The starting design was a 68-residue minibinder that laid two helices against the strands and loops of its target, a YdhG-like domain-containing protein.

Target sequence: MRNYKAKDVDSYIDSSKVEARPHLKELRKLVKSTILNVDEKISWGVPFYRYHGLLVGFSAFKNHVGFGFAFVLQDNDRKILEEKGYATGKKTIQIKFDQKVPVTAIRQILKTQAKVNEAI

Starting design: SKKINKKNMTPEDERSIRRQLIVLVQRFDLMGSMIKAAGGGSPAAMKEYRKVLRYFLRDLQDILNQVQ

From helix 1 of the binder, Leu30 and Met34 covered a strand surface made of target glycines and phenylalanines, while Asp29 formed a salt bridge with target Lys91. Both helices surrounded the target loop residue Trp44, which met binder Leu24, Arg27, Phe28, Met31, Val52, Tyr55 and Phe56 and was hydrogen-bonded to binder Asp59. All structures and binding effects described here came from computation, not experiment. Each variant was compared with the working design, meaning the best one up to that point.

When L24W/M34Y was modeled, the complex was greatly destabilized. In helix 1, Leu24 had rested on target Trp44, and Met34 on target Gly57, Phe61, Gly66 and Gly68. The variant could not be placed reliably on the target. Large, rigid rings may not have fitted where the slimmer chains lay, but the effects of the two swaps could not be separated.

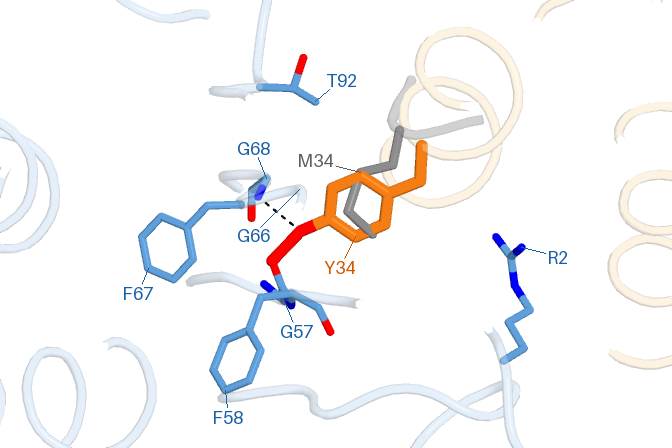
The M34Y swap near target Gly57, Phe58, Gly66 and Gly68, with the old side chain in gray, the new one in orange and target residues in blue. Throughout, dashed lines are the polar contacts of just the one model drawn; only those that persist from model to model count as bonds in the text.

R27I/L30H gave a worse predicted binder. In helix 1, Ile27 kept target Trp44 and Phe48 and exchanged Ser43 for Leu54. His30 kept target Phe48 and Gly68 but touched Gly57 instead of Phe69, and binder Ser33 left target Lys91. Burying a polar imidazole on this nonpolar surface was a plausible cost, although L30H was not tested alone.

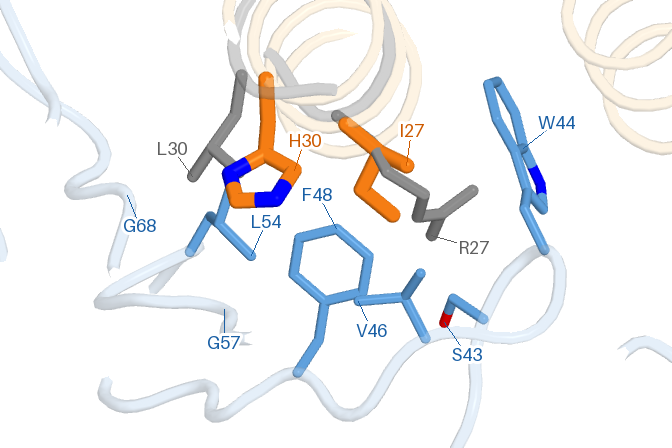
L30H and R27I with target Ser43, Trp44, Phe48, Leu54, Gly57 and Gly68.

With L30F/V52T, predicted binding weakened sharply, and no dependable binding geometry emerged. Phenylalanine kept binder position 30 hydrophobic but may have been too bulky for the space beside target Phe48, Gly68 and Phe69. In helix 2, threonine introduced a hydroxyl where Val52 had touched target Trp44. Either change could have been responsible.

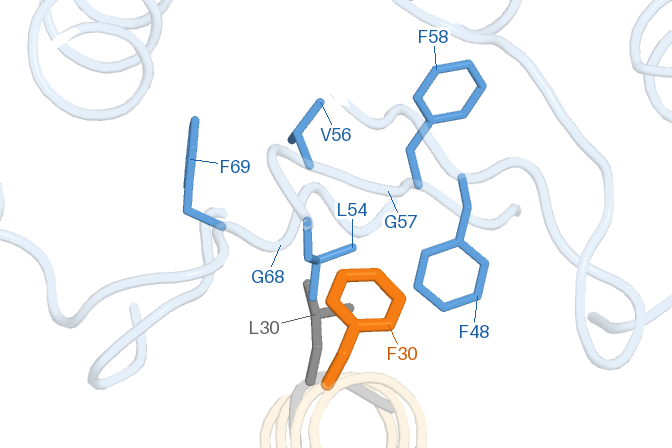
L30F among target Phe48, Leu54, Val56, Gly68 and Phe69.

Introducing L53K led to tighter predicted binding, and this variant became the working design. Neither leucine nor lysine at this helix 2 position made a lasting contact with the target, so the interface contacts did not explain the gain.

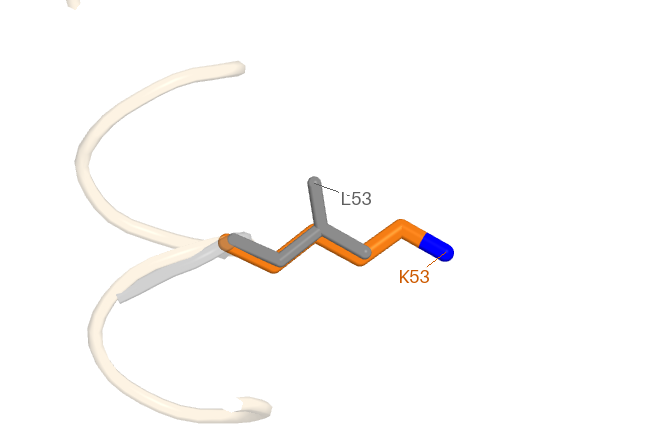
L53K, with no target residue near enough to be drawn.

Modeling A37D/D59R strongly destabilized the complex. In helix 1, Asp37 retained the backbone hydrogen bond to target Gln94 and added a hydrogen bond to target Thr92. In helix 2, Arg59 lost the bond that aspartate had made with target Trp44 and found no stable partner. An arginine side chain cannot accept a hydrogen bond from an indole NH, and that loss may have outweighed any gain.

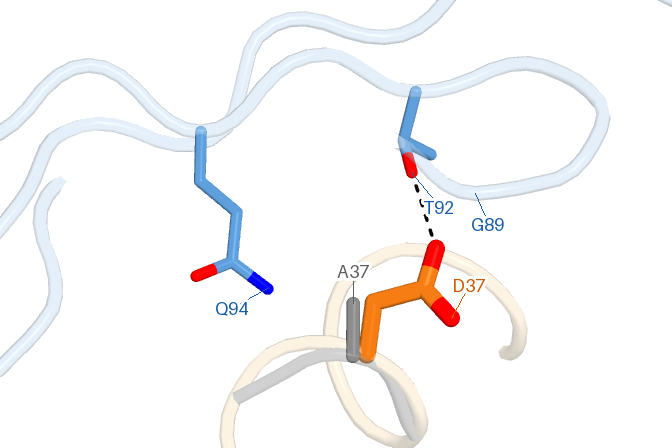
A37D beside target Gly89, Thr92 and Gln94.

R27I/R54Q produced no appreciable change in predicted binding and was not kept. Ile27 preserved the contacts with target Ser43, Trp44 and Phe48 and added Leu54, while binder position 54, in helix 2, stayed out of the interface. Position 27 therefore seemed not to need a charge, which pointed to His30 as the likelier liability in R27I/L30H.

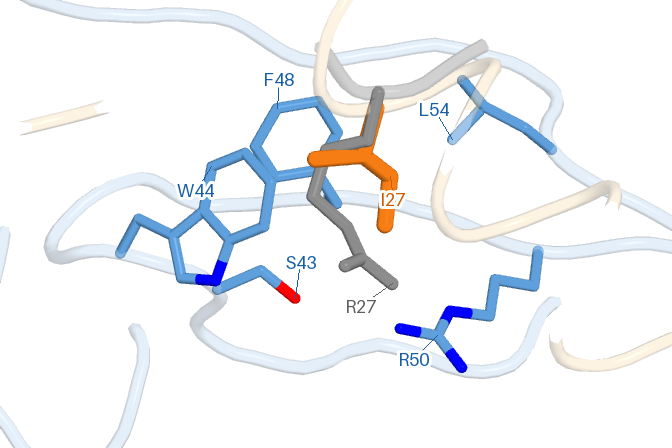
R27I with target Ser43, Trp44, Phe48, Arg50 and Leu54.

With A37L/R58F, computed binding held steady, and the working design was unchanged. Leu37 kept the backbone bond to target Gln94 and spread over target Thr88, Gly89 and Thr92, while binder Met34 exchanged target Gly57 for Thr92. In helix 2, Arg58 had only grazed target Trp44, and Phe58 made no persistent contact. The added packing brought no net benefit, perhaps because the surface involved was fairly polar.

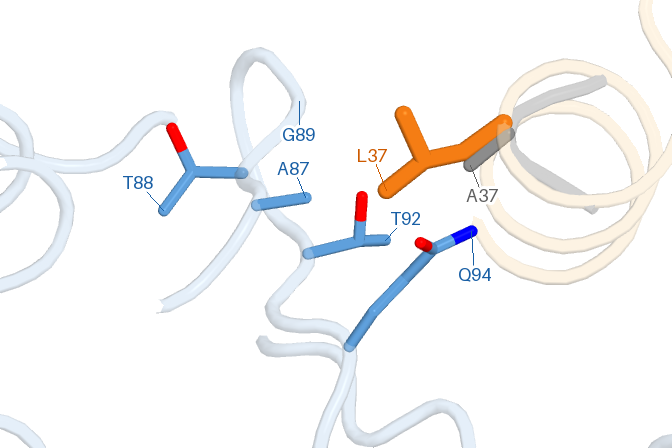
A37L against target Thr88, Gly89, Thr92 and Gln94.

Introducing D59Y alone made predicted binding much looser. Tyr59 lay against target Trp44, but the hydrogen bond from Asp59 was gone, and binder Leu30 lost a contact it had in the working design with target Lys91. This single swap suggested that aromatic packing could not replace a short carboxylate suited to accepting the indole hydrogen bond.

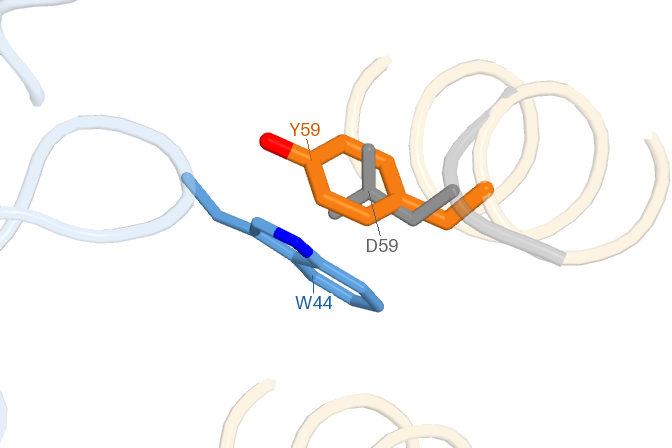
D59Y next to target Trp44.

When L30S/D59M was modeled, the complex was severely destabilized, leaving the position of the binder uncertain. Serine was probably too small and polar to cover target Phe48, Gly68 and Phe69 as Leu30 had, and methionine removed the carboxylate that had engaged target Trp44. How much each swap contributed was unresolved.

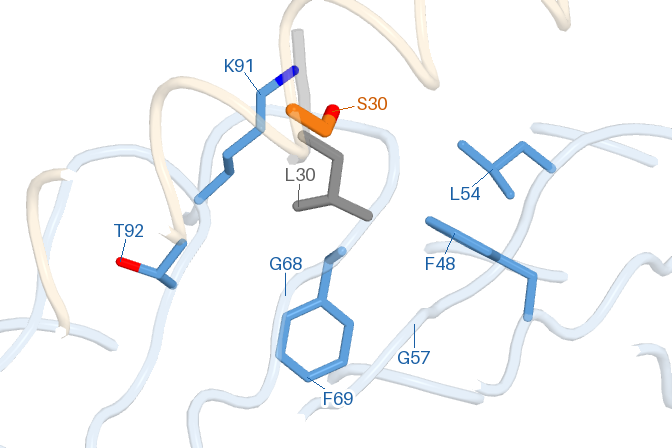
L30S, with the variant overlaid on the earlier design's pose, near target Phe48, Gly68, Phe69 and Lys91.

E14A/M31Y gave essentially the same predicted binding and was set aside. Both positions lay in helix 1, where residue 14 had no regular target partner before or after. Met31 had touched target Trp44, Val46 and Phe48, whereas Tyr31 touched target Arg2 and Val46. The ring seemed to be accommodated, but it traded contacts instead of adding to them.

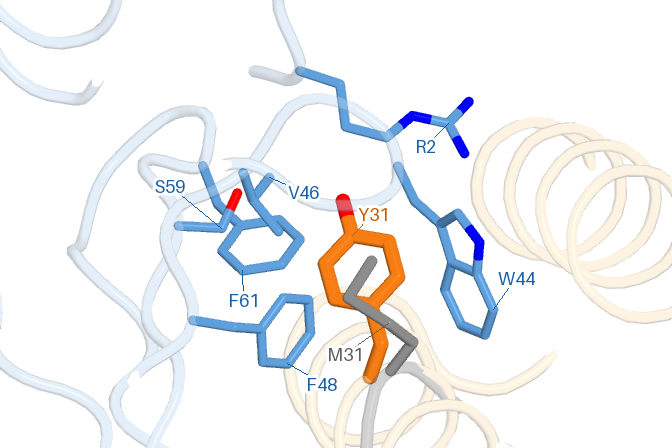
M31Y with target Arg2, Trp44, Val46 and Phe48.

With F28Y/R54K, modeled binding stayed level, and neither swap was carried forward. Tyr28 in helix 1 leaned on target Trp44 as phenylalanine had, suggesting that the ring made the contact and the hydroxyl added little. Binder Lys54 conserved a positive charge outside the interface.

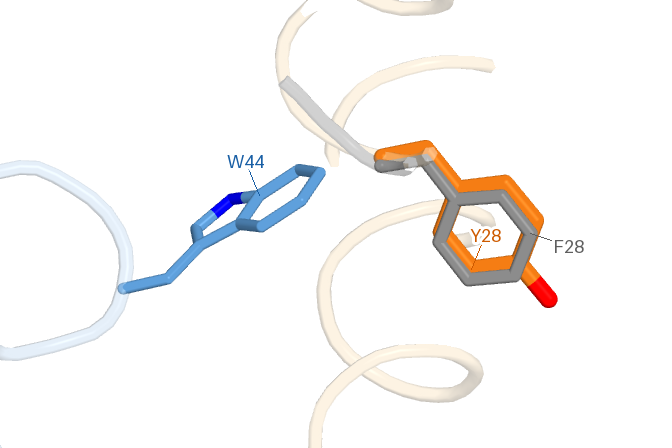
F28Y beside target Trp44.

Introducing R27L/L30D loosened predicted binding drastically, and no trustworthy arrangement of the complex was obtained. Because binder position 27 had already tolerated isoleucine, Asp30 was the more probable cause. It would have placed a charge against target Phe48 and Phe69, where shedding water is costly, and nearby target Lys91 apparently did not compensate.

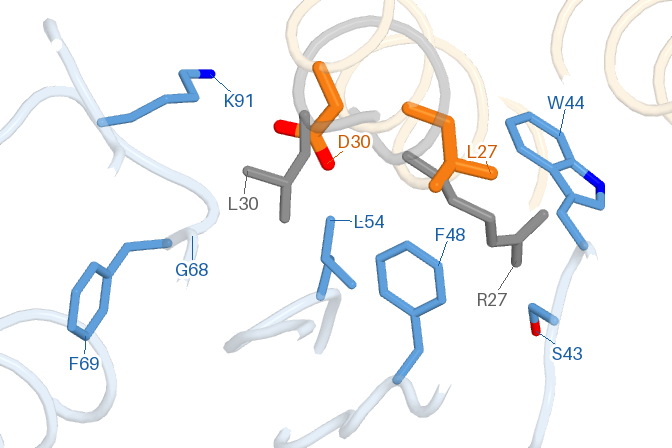
L30D and R27L, with the variant superimposed on the earlier design's pose, near target Trp44, Phe48, Phe69 and Lys91.

When V23L/A38Q was modeled, the complex was destabilized. In helix 1, Leu23 settled against target Arg50 and Leu54, which valine had only brushed, and Gln38 maintained alanine's contact with target Phe61. Binder Leu30 also reached target Leu54. These contacts did not account for the decline, though a larger, polar side chain may have suited the ring of target Phe61 poorly.

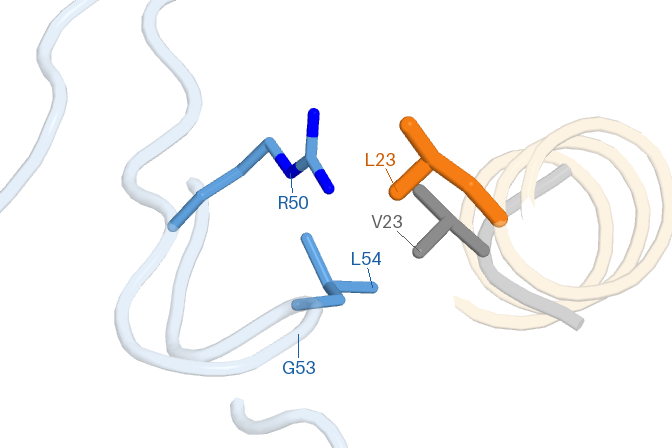
V23L with target Arg50, Gly53 and Leu54.

I35R/D59F gave a far worse predicted binder, without a well-defined bound position. Ile35 in helix 1 had been in marginal contact with target Phe61, so arginine brought a charge near that nonpolar residue. Phe59 could not reproduce the hydrogen bond to target Trp44. Judging from D59Y, that loss could have sufficed, although Arg35 may have contributed.

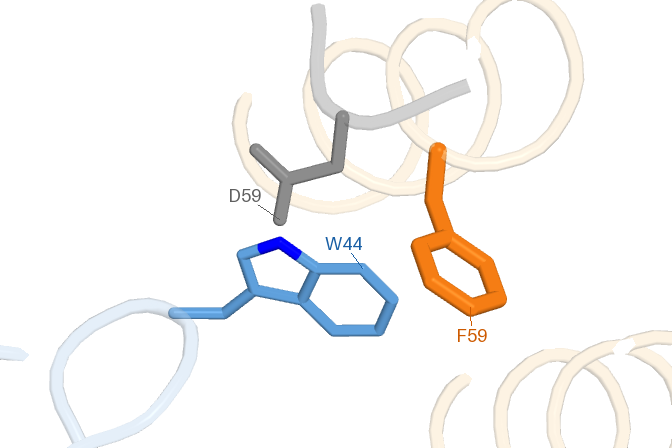
D59F next to target Trp44.

With A37L alone, predicted binding was about the same, and the swap was not adopted. Leu37 touched target Thr88 and Gln94, and binder Met34 again exchanged target Gly57 for Thr92. The backbone bond to target Gln94 had now persisted with alanine, aspartate and leucine, consistent with an interaction that depended little on the side chain.

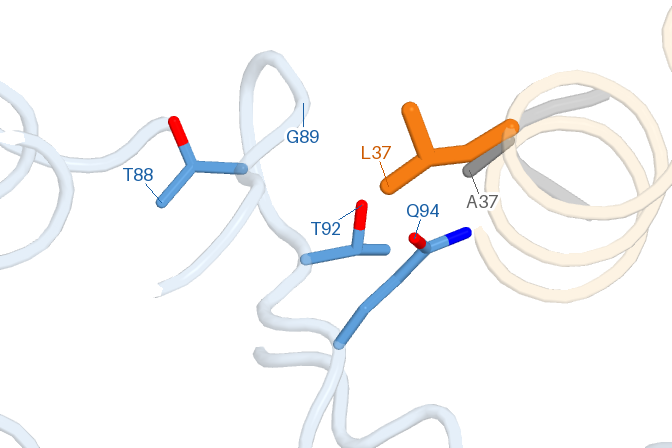
A37L near target Thr88, Gly89, Thr92 and Gln94.

Introducing R27M/R58D tightened predicted binding, and both swaps joined L53K in the working design. Met27 gave up target Ser43 and lay across Trp44, Phe48 and Leu54. Binder Val23 gained target Gly53, and binder Met34 gained target Phe67. Flexible methionine may have fitted this hydrophobic patch better than branched isoleucine, which had also reached Leu54. Asp58 held no consistent target contact at this stage, but a benefit from the charge reversal could not be excluded.

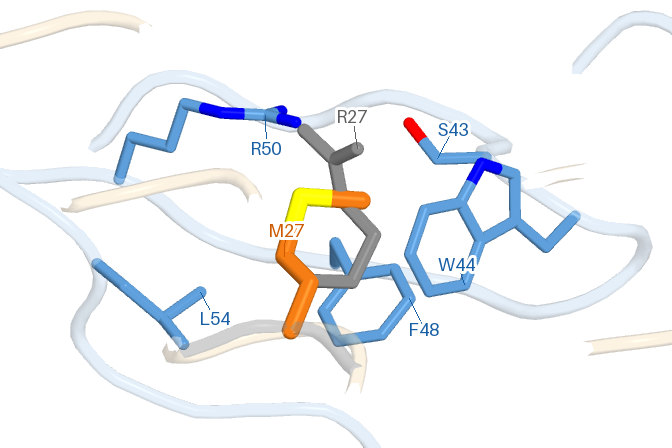
R27M with target Ser43, Trp44, Phe48, Arg50 and Leu54.

When M31Y/E48L was modeled, the complex was stabilized, and both swaps were kept. Tyr31 retained target Trp44, Val46 and Phe48 but not the contact that Met31 had made with target Arg2. In helix 2, replacing Glu48 removed a salt bridge to that same arginine, and Leu48 only skimmed target Phe61. Binder Leu30 gained target Val56, and binder Ile35 closed onto target Phe61. Since M31Y had been neutral alongside E14A, the gain may have come from Leu48, or from tyrosine fitting better in its altered surroundings.

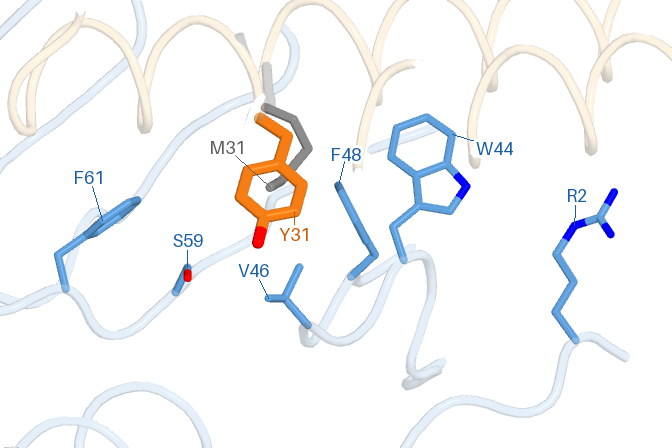
M31Y among target Arg2, Trp44, Val46, Phe48 and Phe61.

The best design overall thus carried R27M/M31Y/E48L/L53K/R58D. It was predicted to bind far better than the starting design, and its interface was modeled with confidence.

Final sequence: SKKINKKNMTPEDERSIRRQLIVLVQMFDLYGSMIKAAGGGSPAAMKLYRKVKRYFLDDLQDILNQVQ

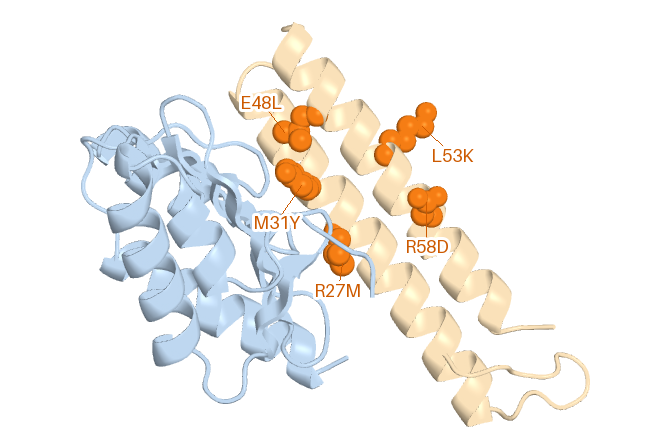
The whole final complex, with the target in pale blue, the binder in pale orange and the side chains that differ from the start as orange spheres.

Taken together, the predictions favored a binder that enclosed target Trp44 in nonpolar side chains and offered it a hydrogen bond acceptor. Binder Leu24, Met27, Phe28, Tyr31, Val52, Tyr55 and Phe56 formed the enclosure, and Asp59 supplied the acceptor. Every variant lacking Asp59 fared far worse, including one with no other change. Acidic residues in this part of helix 2 also suited target Arg2, which in the final model formed salt bridges with binder Asp59 and Asp62 and a backbone hydrogen bond with binder Asp58.

Over the target strands, the models favored medium-sized aliphatic side chains, namely binder Leu30 and Met34, with a small Ala38 against target Phe61. The salt bridge from binder Asp29 to target Lys91 and the backbone bond from binder Ala37 to target Gln94 bordered this patch. The predictions argued against aromatic, polar or charged residues at binder position 30 and against bulky rings at positions 24 and 34, although these were tested only in paired swaps. Binder positions 27, 28, 31 and 37 accepted some alternative hydrophobic or aromatic side chains, but enlarging residues at the rim to reach more of the target brought no predicted gain.